# Fitting a minibinder to a *Eubacterium rectale* protein

A protein surface that mixes oily and charged groups poses a chemical problem: a binder must cover the first without stranding the second away from water. The site considered here placed aromatic and aliphatic side chains among glutamates, lysines and arginines. It belonged to a Eubacteriales protein, possibly a single domain, annotated from an *E. rectale* gene as a domain of unknown function.

Target sequence: MNFSKLKKNIIDVIKEQQIKLGYRKESVRLYYPLQSLNRLLGTDLNESEMKSVLNAFAECVKEELGSIGISCENKRFCFFLPEEASEFIYSHTDQNGFLYDFISTVSKHNVSVDEIIGVFKKYSDCVHVEKINNGEFDYLIYFENGEPDDYRYCLTVEGEHIIYHRFTLEDYKDFYTDN

Starting binder, 74 residues: MKVSDDDILYSRDVEVNGRRYEVLLLRRGGGSSIYLREGGQIIFLLPAPVSDRLTEEEFEEEVEEIVRYLERQR

Computed backbone of the complex, before any changes:
């Protein structure tokens, strides 16, 4: 069982929250549907089987993230991460890299899509930009070679604001590509 | 961004530091996500894993987090 994608996604979400909302030493709750967990783990488990796997995951990450709590209701799992997880992530992740620059830029009033693309191009020569205009999103941007990350960034132009959604590759493929 | 009433799963009006906001759970992006709306315009998405739904209790917990964030923004 490879836990690295799940662990990375948990850390990346909390880091995103810390950058956007500001760091606080406090516990965090994240909610993952069974289907998202199966995509991140590369499995096709039911709720009961996933509970067992996530108990093993909790032991695997305990040294770094502390004693995480895991509960489930209706095929959705809540991860309760203690204060030491928040502190570990804040202390051991780059707070000035691509994600910081991206959030700082996209959050600006009257930001342009070109400015946002510029942030991606600062960190990679291999940036995909696609105008998708699908009623939900206007643009899809991502790093073609998976560096610095392999997330899919969907933008919606909302008057003088741009709203973004960051998807794991696995979720984006499931939601928005024909198979 | 156009928001259909049919896409709003939960909504909570809040007032923080003299400003009025709506916290919305919207069906969007393959699941649901929490947004902040001010003056009819979406201004903010809460970073979170994609979820196909939250319970009303879970939504209200997230509203509390957003209110604390807004209080810090003044």
């Amino acid at each position: 069982m490879n836990f690295s994608k799940l662990k990375k996604n948990i850390i990346d979400v909390i880091k995103e929250q810390q950058i956007k909302l500001g760091y606080r030493k406090e516990s965090v709750r994240l909610y993952y549907p069974l289907q998202s967990l199966n995509r991140l783990l590369g499995t096709d488990l039911n709720e009961s089987e996933m509970k067992s796997v996530l108990n093993a995951f909790a032991e695997c990450v305990k040294e770094e993230l502390g004693s995480i709590g895991i509960s489930c209701e209706n095929k959705r799992f809540c991860f309760f991460l203690p204060e030491e997880a928040s502190e570990f992530i804040y202390s051991h992740t780059d707070q000035n890299g691509f994600l910081y620059d991206f959030i700082s830029t996209v959050s600006k009033h009257n930001v342009s899509v070109d400015e946002i693309i510029g942030v991606f191009k600062k960190y990679s020569d291999c940036v995909h930009v696609e105008k998708i205009n699908n009623g939900e999103f206007d643009y899809l941007i991502y790093f073609e070679n998976g560096e610095p990350d392999d997330y899919r960034y969907c933008l919606t132009v909302e008057g003088e604001h741009i709203i973004y959604h960051r998807f794991t590759l696995e979720d984006y493929k499931d939601f928005y590509t024909d198979n | 961004m156009k928001v259909s009433d049919d896409d709003i799963l939960y909504s909570r009006d809040v007032e923080v530091n003299g400003r009025r906001y709506e916290v919305l759970l919207l069906r969007r992006g393959g699941g649901s996500s929490i947004y902040l709306r001010e003056g009819g315009q979406i201004i903010f998405l809460l970073p979170a894993p994609v979820s196909d739904r939250l319970t009303e209790e879970e939504f209200e917990e997230e509203v509390e987090e957003i209110v604390r964030y807004l209080e810090r923004q003044r």

Nothing was measured in a laboratory; every structure and outcome was computed. Each candidate was made from, and compared with, the best binder so far, called the working design. All substitutions were in the binder, and target residues are identified as such.

## 1. Glu58 to Asp

Glu58, in the binder's helix, lay against target Tyr31 and formed a salt bridge with target Arg76. Shortening it to Asp gave a worse predicted binder. Asp kept both interactions, but binder Met1 and Gln41 lost packing elsewhere. Perhaps the shorter side chain could reach its partners only by shifting the binder.

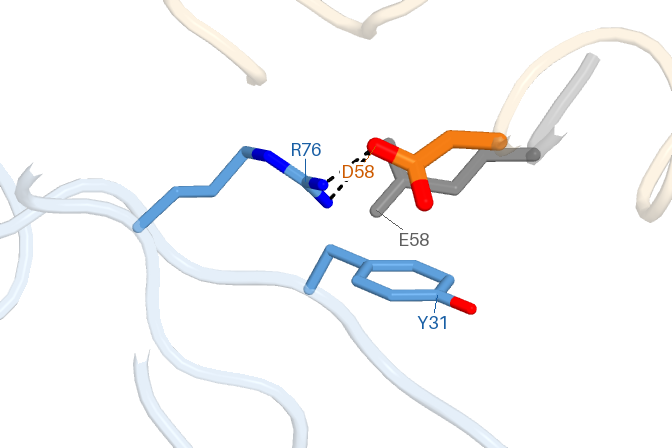
Glu58 to Asp beside target Tyr31 and Arg76, with the old side chain gray, the new one orange and target residues blue. Only one of the repeated predictions is pictured each time, with dashes for its possible hydrogen bonds; the description keeps to bonds found in a majority of the models.

## 2. Lys2 to Glu and Tyr69 to Glu

Lys2 grazed target Glu158, while helical Tyr69 rested on target Leu21. Given Glu at both positions, the binder was expected to bind far worse, and no reliable complex emerged. Charge repulsion at position 2 or the loss of a ring at 69 could have been responsible.

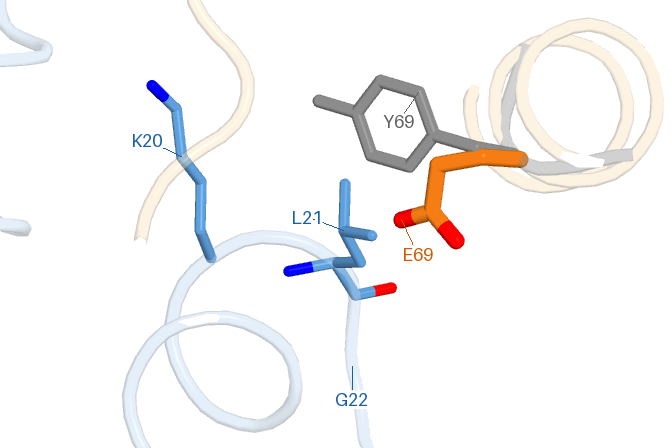
Tyr69 to Glu, laid onto the earlier pose, near target Lys20, Leu21 and Gly22.

## 3. Gly29 to Tyr and Ile43 to Tyr

The loop backbone at Gly29 hydrogen-bonded to target Glu136 and Tyr176; strand residue Ile43 brushed target His161 and Ile163. When both became Tyr, predicted binding declined. Tyr29 hydrogen-bonded to target Glu136 and met target Phe137, His165, Phe167 and Phe175, while Tyr43 lay on target His161. However, the bond to target Tyr176 disappeared, as did that from binder Pro47 to target Gln17. The rings may have displaced existing interactions.

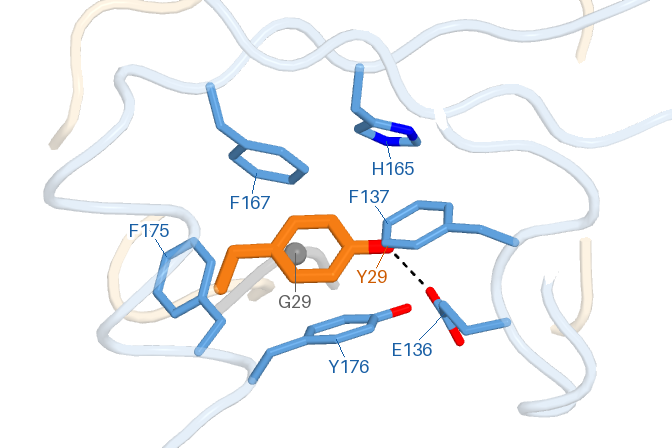
Gly29 to Tyr among target Glu136, Phe137, His165, Phe167, Phe175 and Tyr176.

## 4. Arg28 to Ser

Strand residue Arg28 leaned on target Glu136 and hydrogen-bonded to its backbone. For the Ser candidate, computed binding was far lower, with no dependable placement on the target. Ser presumably lacked the reach, and possibly the positive charge, to hold this acidic loop.

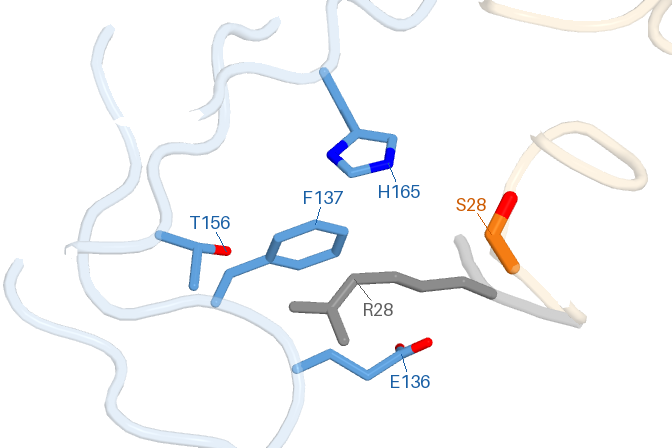
Arg28 to Ser, laid onto the earlier pose, near target Glu136, Phe137, Thr156 and His165.

## 5. Gly29 to Ile and Pro49 to Asp

Gly29 supplied backbone hydrogen bonds, and loop residue Pro49 sat against target Val13, Leu30 and Tyr32. Substituting Ile and Asp, respectively, made a far worse predicted binder, whose position was uncertain. Burying a carboxylate in that hydrophobic patch would be costly, although branched Ile might also have strained its loop.

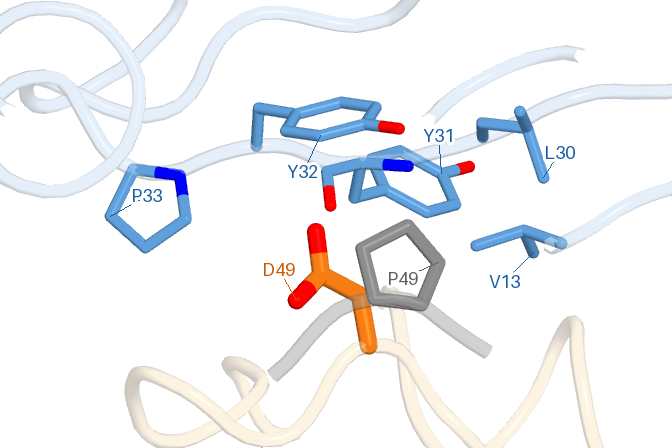
Pro49 to Asp by target Val13, Leu30, Tyr31, Tyr32 and Pro33.

## 6. Phe44 to Glu and Arg68 to Lys

Phe44, on the fourth strand, covered target Lys20 and Leu21; helical Arg68 had no consistent partner on the target. With Glu44 and Lys68, the binder was expected to bind far worse. No trustworthy complex was obtained. Replacing a packed ring with a charge seemed the likelier cause, since the other substitution was conservative.

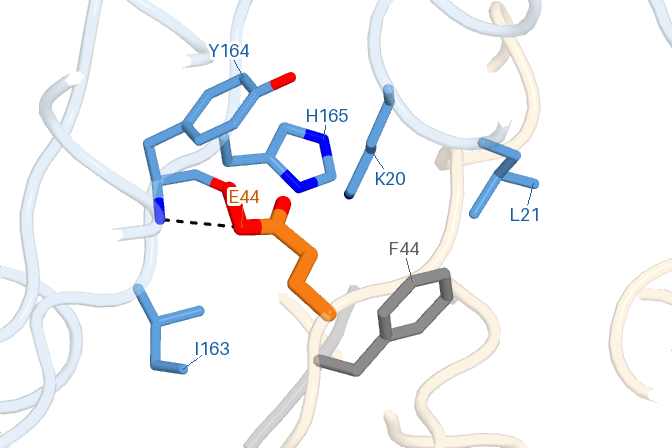
Phe44 to Glu near target Lys20, Leu21, Ile163, Tyr164 and His165.

## 7. Ser33 to Ala and Leu54 to Arg

Strand residue Ser33 just reached target His165, and loop residue Leu54 packed against target Tyr31. When Ala33 and Arg54 were introduced, modelled binding weakened. Ala made no lasting contact, and Arg left the tyrosine to graze target Arg76. Exchanging hydrophobic packing for a nearby like charge may explain the decline, though neither substitution was tested alone.

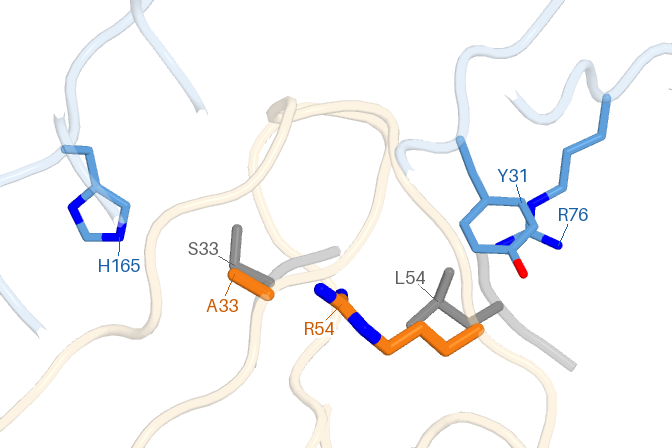
Leu54 to Arg and Ser33 to Ala, with target Tyr31, Arg76 and His165.

## 8. Phe44 to Tyr

This substitution added one hydroxyl to the ring covering target Lys20 and Leu21. Predicted binding was far lower, and the binder could not be placed with confidence. Considered alongside the Glu44 candidate, this suggested that the position tolerated polar oxygen poorly, whether against the target or within the binder's own fold.

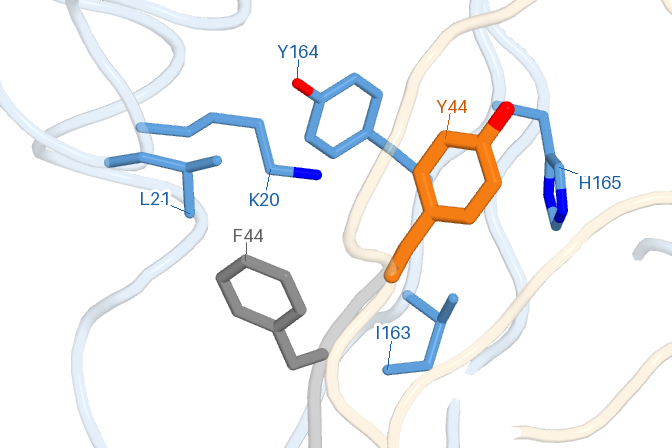
Phe44 to Tyr near target Lys20, Leu21, Ile163, Tyr164 and His165.

## 9. Met1 to Phe and Pro49 to Ser

Met1 touched target Thr156 and Glu158, bonding to the latter through its backbone, while Pro49 occupied the hydrophobic patch around target Leu30. Phe1 with Ser49 gave a far worse predicted binder, without a credible pose. Both polar replacements of Pro49 had now fared badly, suggesting a need for its rigid, nonpolar ring, but each had a companion substitution.

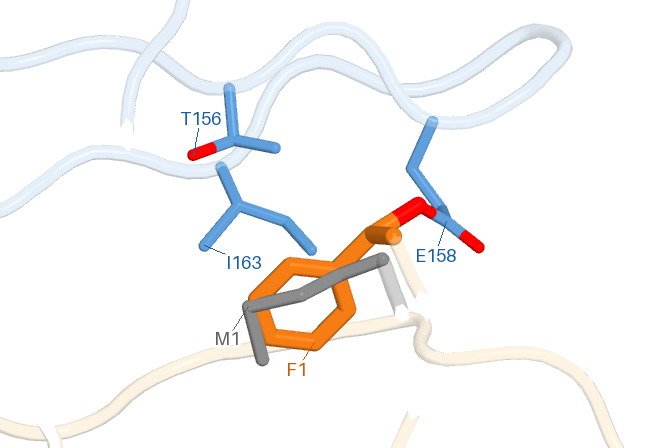
Met1 to Phe beside target Thr156, Glu158 and Ile163.

## 10. Ile42 to Leu and Leu45 to Gln

On the fourth strand, Ile42 contacted target Ile163, while Leu45 lay on target His165 and made a backbone hydrogen bond to target Lys20. Given Leu42 and Gln45, the binder was expected to bind better, and this became the working design.

Gln45 preserved both interactions, and Leu42 moved onto target Glu158. Binder Tyr35 shifted its packing from target His165 to Ile163, and binder Leu46 gained target Leu21, although some other contacts with target Glu158 were lost. The benefit may have come from this resettling of the strands.

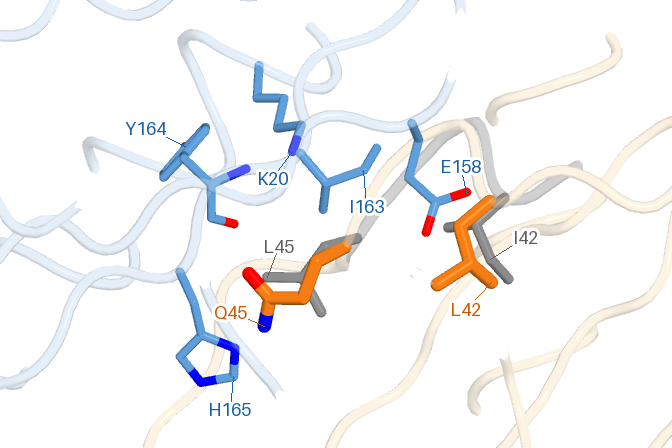
Leu45 to Gln and Ile42 to Leu, with target Lys20, Glu158, Ile163, Tyr164 and His165.

## 11. Gly30 to Ala

Loop residue Gly30 lay at the fringe of target Phe175. When Ala was introduced, predicted binding declined. The methyl group only skimmed target Phe175 and Asp178, and binder Asp52 lost target Pro33. Ala may have restricted the loop without earning useful packing in return.

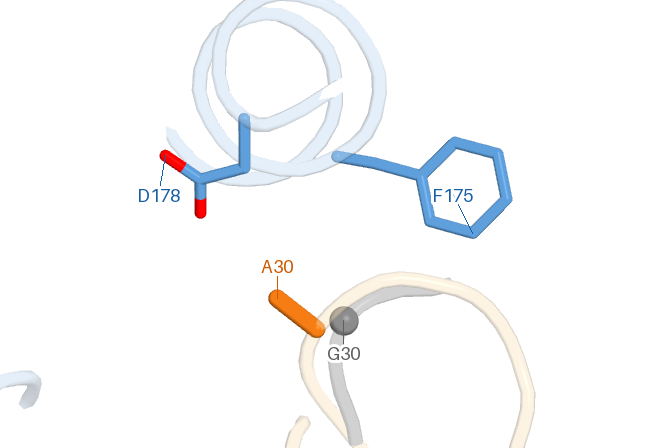
Gly30 to Ala near target Phe175 and Asp178.

## 12. Leu42 to Phe, Ser51 to Trp and Tyr69 to Glu

Leu42 rested on target Glu158 and Tyr69 on target Leu21; loop residue Ser51 lightly touched target Tyr31, Pro33 and Arg76. For the candidate with Phe42, Trp51 and Glu69, computed binding was lower.

Yet Phe42 added target Ile163, Trp51 reached target His165, Phe167 and Phe175, and Glu69 retained its leucine contact while pairing with target Arg24. Binder Gly29 lost its backbone bond to target Glu136, so the bulky Trp may have disturbed the neighboring loop.

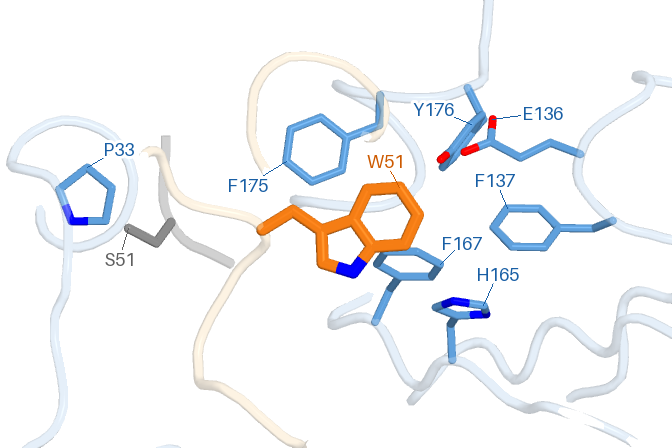
Ser51 to Trp among target Pro33, Glu136, His165, Phe167 and Phe175.

## 13. Gly29 to Lys, Gly30 to Ala and Glu62 to Ser

Gly29 bonded to target Glu136 through its backbone, Gly30 bordered target Phe175, and helical Glu62 brushed target Arg29 and Tyr31. Lys29, Ala30 and Ser62 together produced a better predicted binder, the new working design.

Lys29 kept the backbone bond and lay along target Tyr176 and Asn179. Ala30 now nestled against target Phe167, Phe175 and Tyr176, while Ser62 made no persistent contact. Since Ala30 alone had been unfavorable, its setting evidently mattered; Lys29 may have repositioned the loop so that the methyl group fitted.

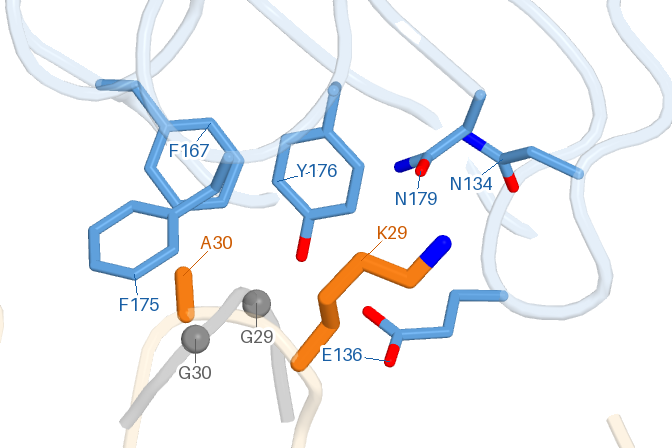
Gly29 to Lys and Gly30 to Ala, with target Glu136, Phe167, Phe175, Tyr176 and Asn179.

## 14. Ile43 to Met, Pro47 to Lys and Arg68 to Gln

Ile43 contacted target His161. Loop residue Pro47 sat on target Glu16 and Lys20, with a backbone bond to target Gln17, and Arg68 paired with target Glu26 near target Arg24. With Met43, Lys47 and Gln68, the binder was expected to bind far worse.

Met43 kept its contact, but Lys47 lost its packing and bond, and Gln68 lost the salt bridge. Binder Pro49 and Val50 also shed hydrophobic contacts, suggesting that Pro47 had helped to shape the whole loop.

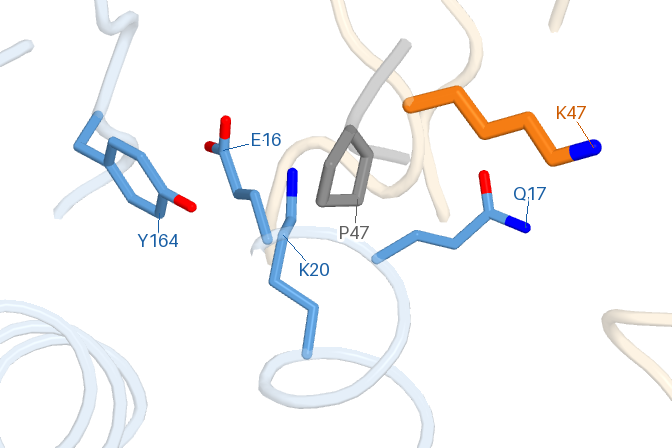
Pro47 to Lys beside target Glu16, Gln17, Lys20 and Tyr164.

## 15. Gln45 to Phe

Gln45 lay on target His165, its backbone bonded to target Lys20. When Phe replaced it, modelled binding weakened. Both interactions survived and the ring also reached target Tyr164, so the contacts did not explain the result.

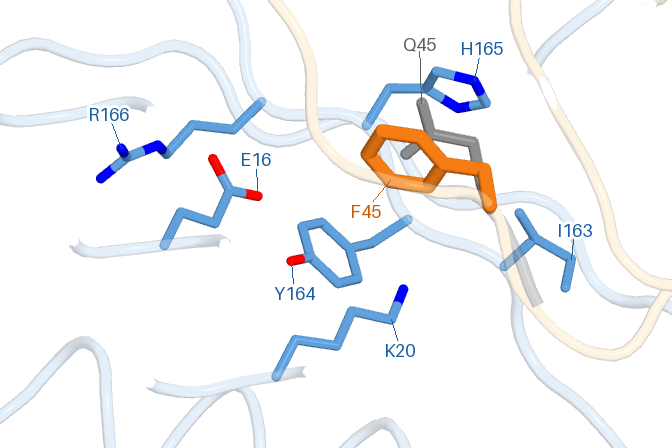
Gln45 to Phe near target Lys20, Ile163, Tyr164 and His165.

## 16. Val50 to Asp and Glu58 to Leu

Loop residue Val50 fitted against target Phe167, Asp171 and Phe175, while Glu58 engaged target Tyr31 and Arg76. For Asp50 with Leu58, predicted binding was far lower. Asp lost the aromatic packing and brought its charge close to target Asp171; Leu kept the tyrosine but could form no salt bridge. Both mismatches plausibly contributed.

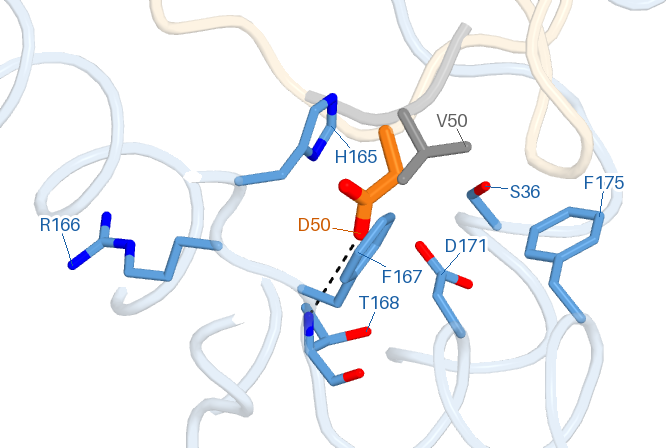
Val50 to Asp among target Ser36, Phe167, Asp171 and Phe175.

## 17. Met1 to Glu, Ser51 to Phe and Glu58 to Pro

Met1 made a backbone bond to target Glu158, Ser51 skirted target Tyr31, Pro33 and Arg76, and Glu58 held its salt bridge. Glu1, Phe51 and Pro58 gave a worse predicted binder. Phe51 found target Ser36, Arg39 and Leu40, but Glu1 lost the bond and approached target Asp138. Pro58 touched target Tyr31 and Arg76 without pairing charges. The poorer electrostatics may have outweighed the added packing.

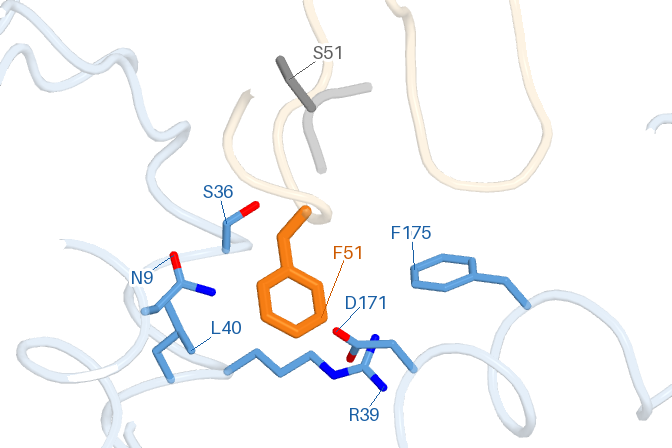
Ser51 to Phe, with the old binder laid onto the new pose, near target Ser36, Arg39 and Leu40.

## 18. Ser51 to Gly

Ser51 made only glancing contact with target Tyr31, Pro33 and Arg76. Given Gly here, the binder was expected to bind better, and the substitution was kept.

Gly itself merely brushed target Pro33, Ser36 and Phe175. Elsewhere, binder Lys29, Pro47 and Asp52 gained packing on target Glu136, Gln17 and Tyr31, respectively, while binder Phe44 lost target Leu21 and Pro49 lost target Val13. A smaller, more flexible residue probably let the loop settle, consistent with the poorer candidates carrying Trp or Phe here.

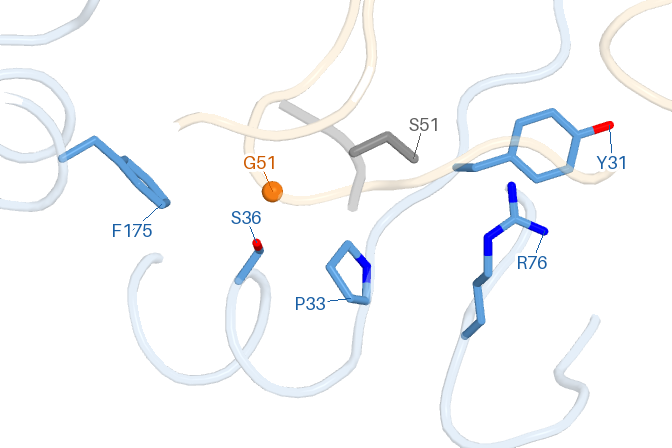
Ser51 to Gly near target Tyr31, Pro33, Ser36, Arg76 and Phe175.

## What the predictions favored

The best design overall was candidate 18, carrying Lys29, Ala30, Leu42, Gln45, Gly51 and Ser62. It was predicted to bind far better than the starting binder, with a confidently modelled interface.

Final binder: MKVSDDDILYSRDVEVNGRRYEVLLLRRKAGSSIYLREGGQLIFQLPAPVGDRLTEEEFEESVEEIVRYLERQR

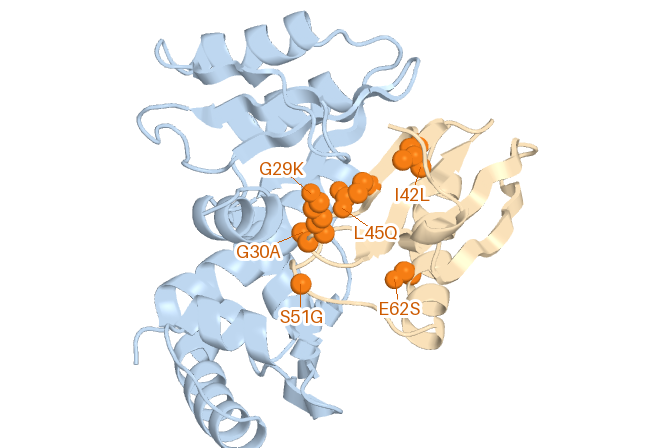
The final complex, with the target pale blue, the binder pale orange and side chains that differ from the start as orange spheres.

The predictions favored compact, nonpolar side chains on the target's hydrophobic patches: binder Ala30 and Val50 against target Phe167 and Phe175, and binder Pro49 against target Leu30 and Tyr32. Binder Phe44 and Pro47 covered the helix bearing target Lys20, while binder Leu42 and Gln45 met the strand bearing target Ile163 and His165. Around these, the models favored long, positive Arg28 and Lys29 beside target Glu136, Leu54 on target Tyr31, and full-length Glu58 opposite target Arg76. Position 51 did best with no side chain.

The clearest things to avoid, each tested alone, were a hydroxyl on Phe44, shortening Arg28 or Glu58, and Phe at 45. Combined substitutions also argued against polar replacements for Pro47, Pro49 or Val50, and against large rings at 29 or 51. Such rings repeatedly added contacts without improving predicted binding; this target appeared to reward close fit more than bulk.